Biochemist: What is the target, and where does the binder sit?

Structural biologist: It is an SRPBCC domain-containing protein from a Leptospiraceae bacterium, possibly just one domain of it. The site spans a glutamate-rich helix and neighbouring strands and loops bearing aromatic residues and methionines. Every structure and effect here comes from a computer prediction, without lab measurement.

Biochemist: The binder is a nanobody, and both chains are numbered sequentially.

Target: MNRNLRFEKQFRRSPEEAYRWFSDPARLERWFFPVHWCVTNIVFEDRPGGRFEVHLRPANGGPYAQESSATMQSENIKHASNDGMSVLGRIREADYGKRLSFSWRWRGPMEHWPETMVQIDFERIDTGCLVIVNQGLFESAEQEEAHVQGWNEAFVHLKDEGVID

Starting nanobody: QVQLVESGGGLVQAGGSLRLSCAASGSVLLIGAMGWYRQAPGKERELVAAIDRISGITYYADSVKGRFTISRDNAKNTVYLQMNSLKPEDTAVYYCAAQSMFSSKLYWGQGTQVTVSS

The predicted pose of the binder on its target:
Amino acid sequence: MNRNLRFEKQFRRSPEEAYRWFSDPARLERWFFPVHWCVTNIVFEDRPGGRFEVHLRPANGGPYAQESSATMQSENIKHASNDGMSVLGRIREADYGKRLSFSWRWRGPMEHWPETMVQIDFERIDTGCLVIVNQGLFESAEQEEAHVQGWNEAFVHLKDEGVID
Amino acid sequence: QVQLVESGGGLVQAGGSLRLSCAASGSVLLIGAMGWYRQAPGKERELVAAIDRISGITYYADSVKGRFTISRDNAKNTVYLQMNSLKPEDTAVYYCAAQSMFSSKLYWGQGTQVTVSS
Repeated sequence: MNRNLRFEKQFRRSPEEAYRWFSDPARLERWFFPVHWCVTNIVFEDRPGGRFEVHLRPANGGPYAQESSATMQSENIKHASNDGMSVLGRIREADYGKRLSFSWRWRGPMEHWPETMVQIDFERIDTGCLVIVNQGLFESAEQEEAHVQGWNEAFVHLKDEGVID
Repeated sequence: QVQLVESGGGLVQAGGSLRLSCAASGSVLLIGAMGWYRQAPGKERELVAAIDRISGITYYADSVKGRFTISRDNAKNTVYLQMNSLKPEDTAVYYCAAQSMFSSKLYWGQGTQVTVSS
């Protein structure tokens, strides 16, 4: 009935440091993107009412990059340079090291999806921090599945940074 | 959650033409690109043509450039492969593939046989 997603991730960082991985544009640029996209710009004004913006372009190789060679980064990929997408939102809660929440609305190919809310809770545990991500409500299974896929791919990047298991 | 159904395969003489269709259903807005792979007996599956769902930009393997045309009908969630000037070396099972916009996941059709007789 209610369509939302929830992730629980154990960070090898204090709650304050884990909070910065979700709120610092320099850190976000290293992990906060789905496969086939790269970050071109992030705005994160870490305060209630502040802007949240993630701007993306297709990565080199694009959707066809199963054959990762220089040839597959051909002239066709160069012609796709104007195909961006963005997430825009406003910070609702910015309780350092405890909670971060913001609205989430797509611009570009997915702009028909309605706005959702993201809430991230940071709980101190013996080994660092338990980070709990909730997002919703989604109007369709398709919207939900897309966001689950996007978060899972971003978490792979964050694991590669050595921040989560 | 994405299903792909191919049609249009068959037997054709060299120099002839065929038009393949692939209809997508299910979570179709997850699809970032669609295309066609082929696999000849004893060979590895190779990418033949692809089209980006959003930009419309196309890719073609060198072996089919100028002879094959990929196109789309986004209203029907369908891609087409027009295959002209067919050669015996084009004989293969042709698989429709769709790539997720947000992950490396590929969705595959069951394949359709194309046979080009000399």

The first step changes the binder's Val28 to Thr, in CDR1. What happens?

Structural biologist: Valine only grazes the target's Glu142, and the substitution is predicted to be neutral. Threonine, similar in shape, grazes it too. Valine stays.

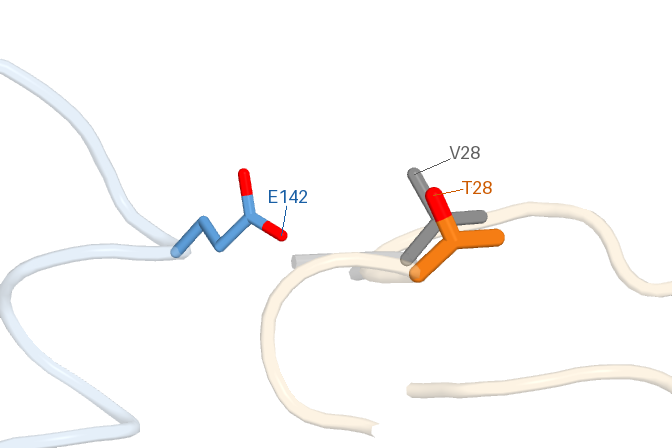
Val28 to Thr beside Glu142, with the old side chain gray, the new one orange and target residues blue. Dashes in these pictures mark polar contacts in a single prediction; a bond that most other predictions lack is treated as absent in the text.

Biochemist: What about Met101 to Ile, in CDR3?

Structural biologist: Methionine packs against the target's Trp37 and Met110, and its backbone hydrogen-bonds to Trp37. The predicted effect is neutral. Isoleucine loses the Trp37 packing but keeps the other contacts, which may be enough. Methionine stays.

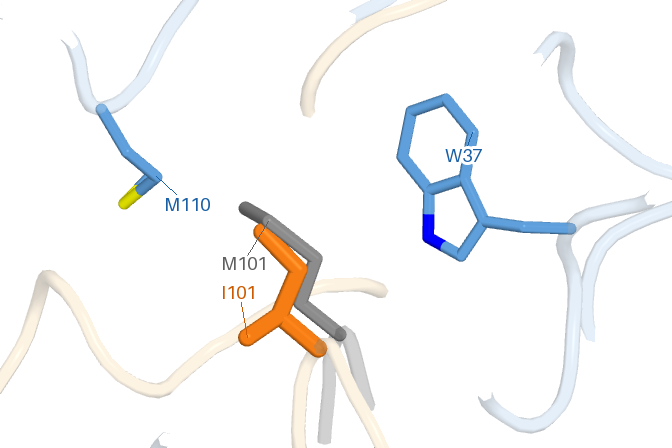
Met101 to Ile, with the target's Trp37 and Met110.

Biochemist: And Ser100 to Asp, next door?

Structural biologist: Serine hydrogen-bonds to the target's Gln149. This is predicted to be deleterious, and no reliable pose emerges. A negative charge may sit badly beside the acidic helix.

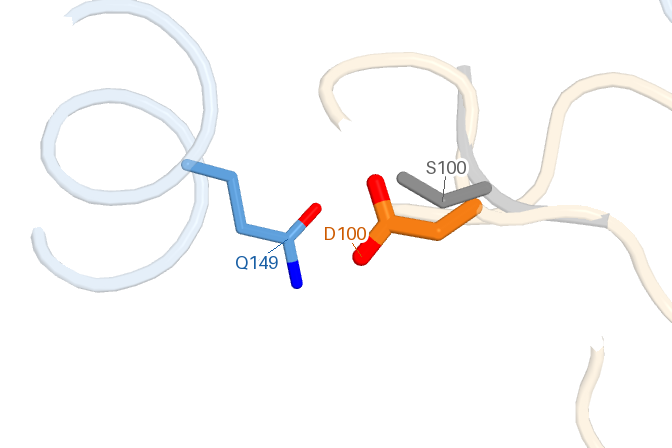
Ser100 to Asp, laid onto the earlier design's pose, near the target's Gln149.

Biochemist: What does Ser27 to Tyr do in CDR1?

Structural biologist: Serine hardly reaches the target's Glu142 and Glu145. Tyrosine is predicted to be beneficial and joins the running best. It lies against both glutamates and Ala141, while the binder's Val28 gains a backbone hydrogen bond to Glu142. The broad ring probably covers helix surface that serine leaves bare.

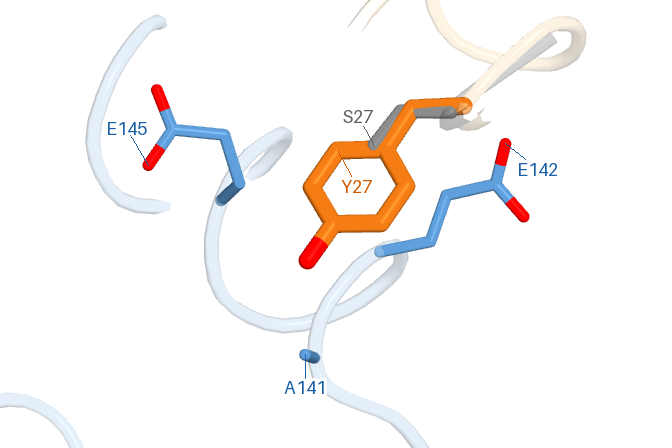
Ser27 to Tyr, with the target's Ala141, Glu142 and Glu145.

Biochemist: Then Tyr27 to Lys?

Structural biologist: That replaces the ring resting on those three target residues, and is predicted to be strongly deleterious. The complex has no dependable pose. Nearby glutamates might seem to invite lysine, but a flexible charged chain apparently cannot stand in for the ring.

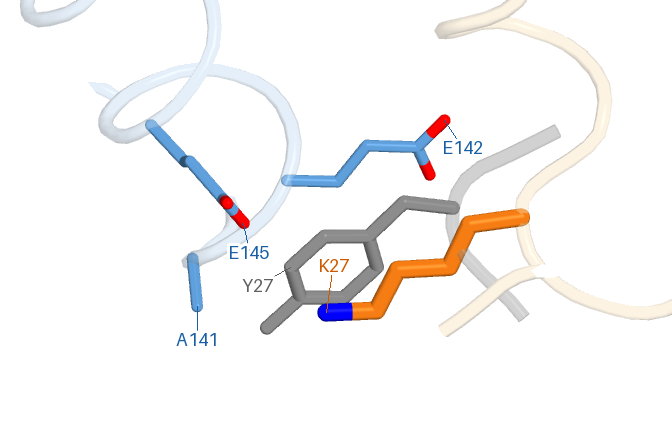
Tyr27 to Lys, near the target's Ala141, Glu142 and Glu145.

Biochemist: How about Ser103 to Asp, in CDR3?

Structural biologist: Serine hydrogen-bonds to the target's Gln149 and packs against it and Glu153. The prediction is strongly deleterious, again without a trustworthy pose. Repulsion from Glu153 is a plausible cause.

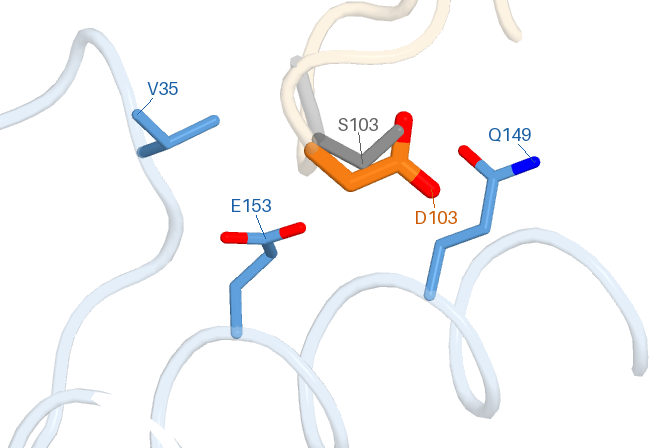
Ser103 to Asp, laid onto the earlier design's pose, with the target's Val35, Gln149 and Glu153.

Biochemist: And Leu29 to Ser, in CDR1?

Structural biologist: Leucine touches the target's Glu142 and hydrogen-bonds to it through the backbone. The substitution is predicted to be beneficial and is carried forward. Serine makes the same contacts, so they don't explain the gain. A small polar group may simply suit this charged neighbour better.

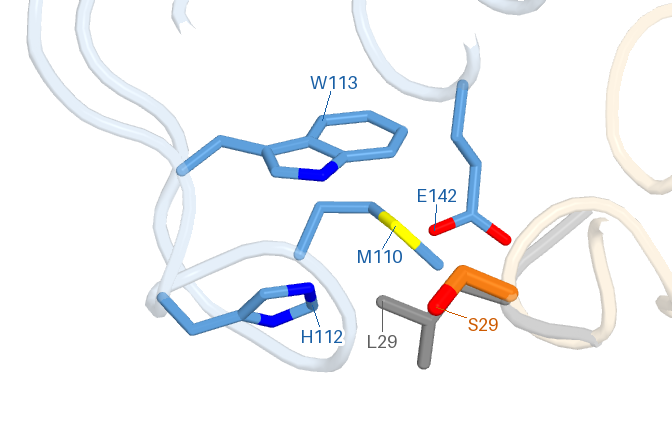
Leu29 to Ser, with the target's Met110, His112, Trp113 and Glu142.

Biochemist: What comes of Phe102 to Tyr, in CDR3?

Structural biologist: Phenylalanine nestles among the target's Pro34, Met85, Trp106, Met110, Trp113, Ala146 and Gln149. Adding the hydroxyl is predicted to be strongly deleterious. Tyrosine loses Met85 and both tryptophans, suggesting that this largely hydrophobic pocket lacks room or a partner for a polar tip.

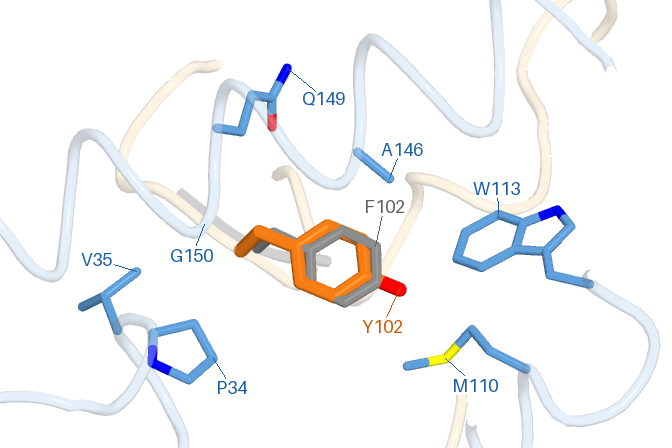
Phe102 to Tyr, among target residues including Pro34, Met110, Trp113 and Ala146.

Biochemist: And the binder's Leu106 to Arg?

Structural biologist: This CDR3 leucine has no consistent contact with the target. Arginine is predicted to be beneficial and enters the running best. It forms a salt bridge with the target's Glu67, which likely outweighs some packing lost by the binder's Ala33 and Phe102.

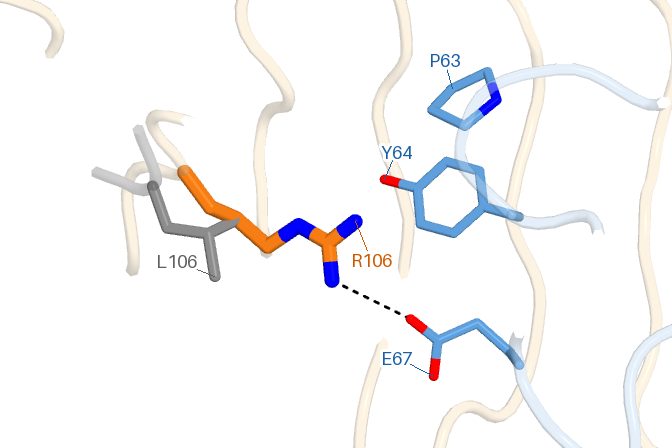
Leu106 to Arg, with the target's Pro63, Tyr64 and Glu67.

Biochemist: What about Tyr107 to Arg, beside it?

Structural biologist: Tyrosine hydrogen-bonds to the target's Gln149. Here the substitution is predicted to be deleterious. Arginine finds no lasting partner, and the binder's Ser103 also loses its bond to Gln149. Weakening that network probably costs more than the contacts gained elsewhere in CDR3 repay.

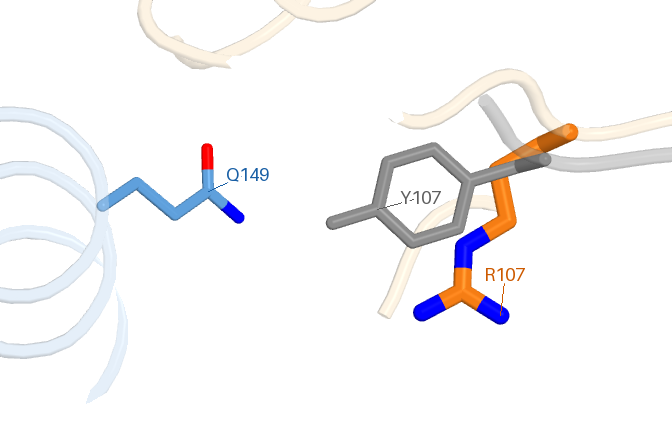
Tyr107 to Arg, near the target's Gln149.

Biochemist: How does Tyr27 to Arg fare?

Structural biologist: The ring covers the target's Ala141, Glu142 and Glu145, and replacing it is predicted to be strongly deleterious. Arginine touches all three and even forms a salt bridge with Glu145, but the binder's Ser103 and Tyr107 lose their bonds to Gln149. As with lysine, charge seems a poor exchange for the ring.

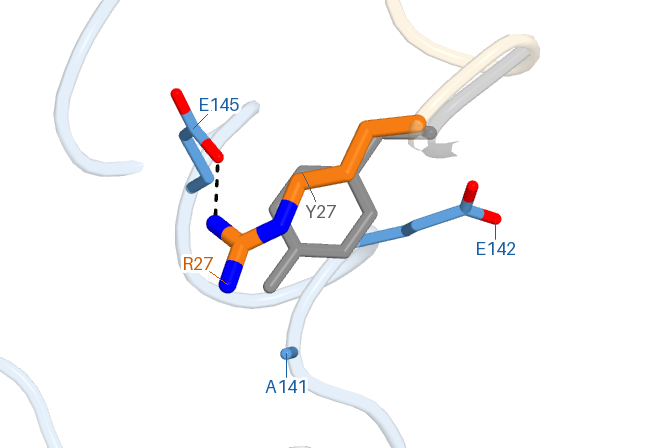
Tyr27 to Arg, with the target's Ala141, Glu142 and Glu145.

Biochemist: And Tyr27 to Leu?

Structural biologist: Starting from the same tyrosine contacts, this is predicted to be deleterious, though less so than arginine. Leucine reaches the same three target residues, while the binder's Leu30 loses touch with Glu142. A branched chain may support CDR1 less well than a flat ring.

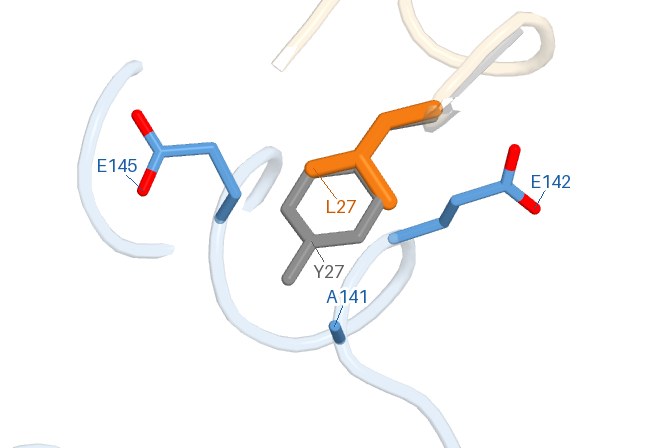
Tyr27 to Leu, against the target's Ala141, Glu142 and Glu145.

Biochemist: What happens with Arg106 to Tyr?

Structural biologist: Arginine holds the salt bridge to the target's Glu67. The effect is predicted to be deleterious. Tyrosine packs against the target's Tyr64 and hydrogen-bonds to Glu67, but the binder's framework Tyr37 loses its own bond to that glutamate. Charge pairing appears more valuable here.

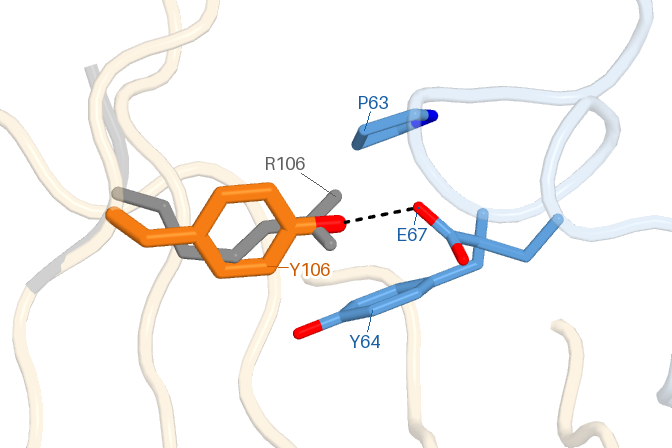
Arg106 to Tyr, with the target's Pro63, Tyr64 and Glu67.

Biochemist: And Ser100 to Arg?

Structural biologist: Serine supplies its hydrogen bond to the target's Gln149. Arginine is predicted to be strongly deleterious, leaving no credible pose. Since both charges fare badly, this spot probably needs something small and uncharged.

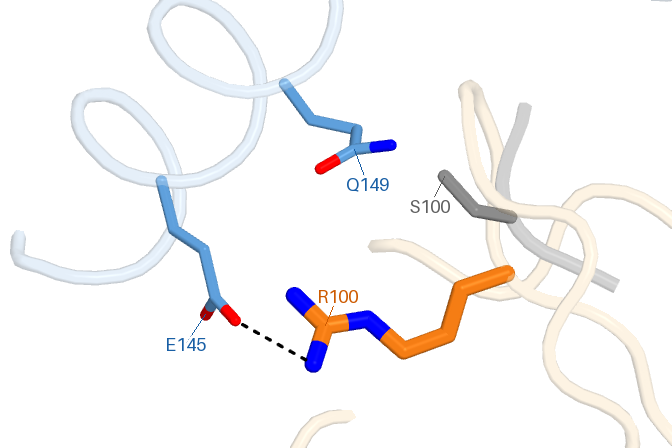
Ser100 to Arg, near the target's Glu145 and Gln149.

Biochemist: What about Leu30 to Phe, in CDR1?

Structural biologist: Leucine rests on the target's Glu142, Glu145 and Ala146. This step is predicted to be neutral, so leucine stays. Phenylalanine keeps those contacts and reaches Trp113, but the binder's Ser29 and Met101 lose some packing, perhaps cancelling the gain.

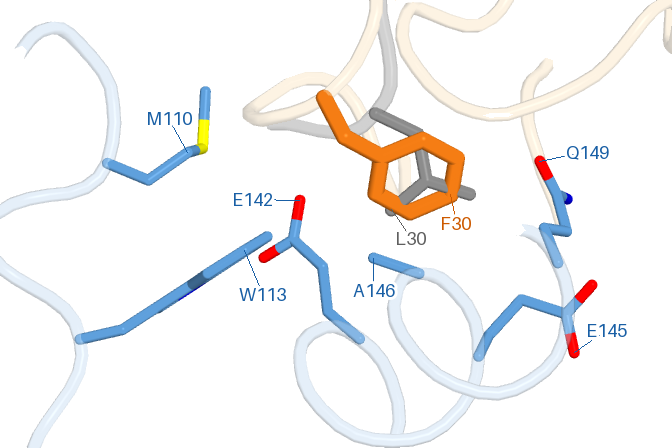
Leu30 to Phe, with the target's Trp113, Glu142, Glu145 and Ala146.

Biochemist: And Leu30 to Pro?

Structural biologist: Taking leucine off that same helical patch is predicted to be strongly deleterious. Proline reaches the target's Trp113 but misses Glu145. The binder's Tyr27 loses Ala141 and Glu145, and Val28 loses its backbone bond to Glu142. Proline's constrained backbone likely reshapes the loop.

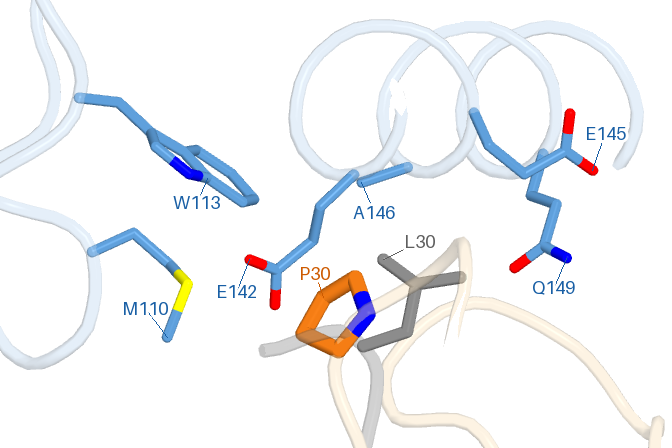
Leu30 to Pro, with the target's Trp113, Glu142, Glu145 and Ala146.

Biochemist: What does Tyr59 to Gln do in CDR2?

Structural biologist: Tyrosine hydrogen-bonds to the backbone of the target's Gly61 and packs against Tyr64 and Met72. The predicted outcome is neutral, and tyrosine stays. Glutamine still touches Tyr64 and bonds to its backbone instead, apparently an even trade.

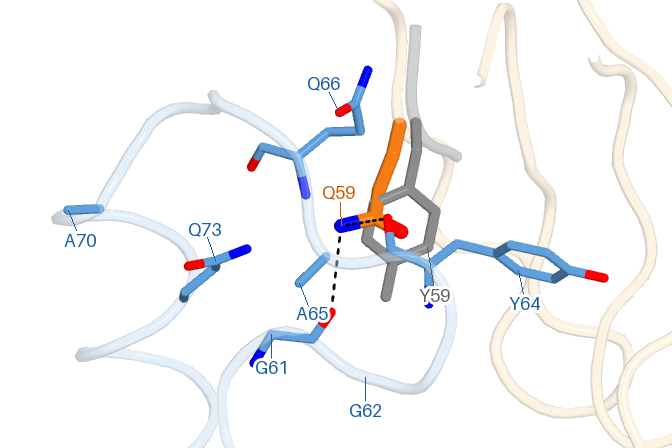
Tyr59 to Gln, near target residues including Gly61 and Tyr64.

Biochemist: And Tyr27 to Ala?

Structural biologist: Removing the ring from the target's Ala141, Glu142 and Glu145 is predicted to be strongly deleterious. Alanine touches only Glu142, with which the binder's Val28 loses its backbone bond and Leu30 its packing. The ring seems to help seat the whole loop.

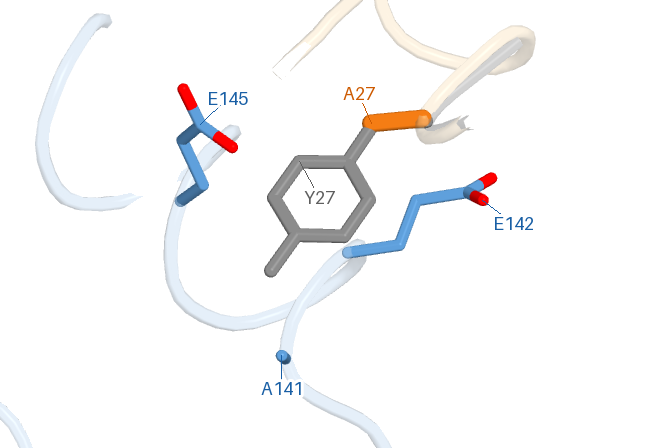
Tyr27 to Ala, with the target's Ala141, Glu142 and Glu145.

Biochemist: Which design comes out on top?

Structural biologist: The one combining Ser27 to Tyr, Leu29 to Ser and Leu106 to Arg. It is predicted to be far better than the start, with a confidently modelled interface.

Final nanobody: QVQLVESGGGLVQAGGSLRLSCAASGYVSLIGAMGWYRQAPGKERELVAAIDRISGITYYADSVKGRFTISRDNAKNTVYLQMNSLKPEDTAVYYCAAQSMFSSKRYWGQGTQVTVSS

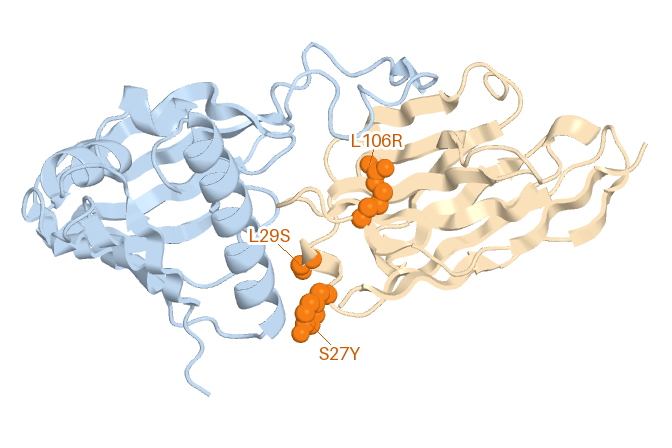
The whole final complex, with the target pale blue, the binder pale orange and side chains that differ from the start as orange spheres.

Biochemist: So what does this target want from a binder?

Structural biologist: In CDR1, the predictions favor tyrosine at 27 against the target's helix, serine over leucine at 29, and leucine or phenylalanine at 30, with the loop's backbone bonding to the target's Glu142. In CDR3, they favor phenylalanine at 102 in the hydrophobic pocket, serines at 100 and 103 and tyrosine at 107 around the target's Gln149, and arginine at 106 facing its Glu67. Binder positions 28, 59 and 101 each tolerate the one alternative tried.

They disfavor replacing the ring at 27, proline at 30, a hydroxyl on the ring at 102, either charge at 100, aspartate at 103 and arginine at 107. Acidic as the site is, added positive charge is predicted to help only at 106, where it gains a partner without displacing an existing side-chain contact at that position.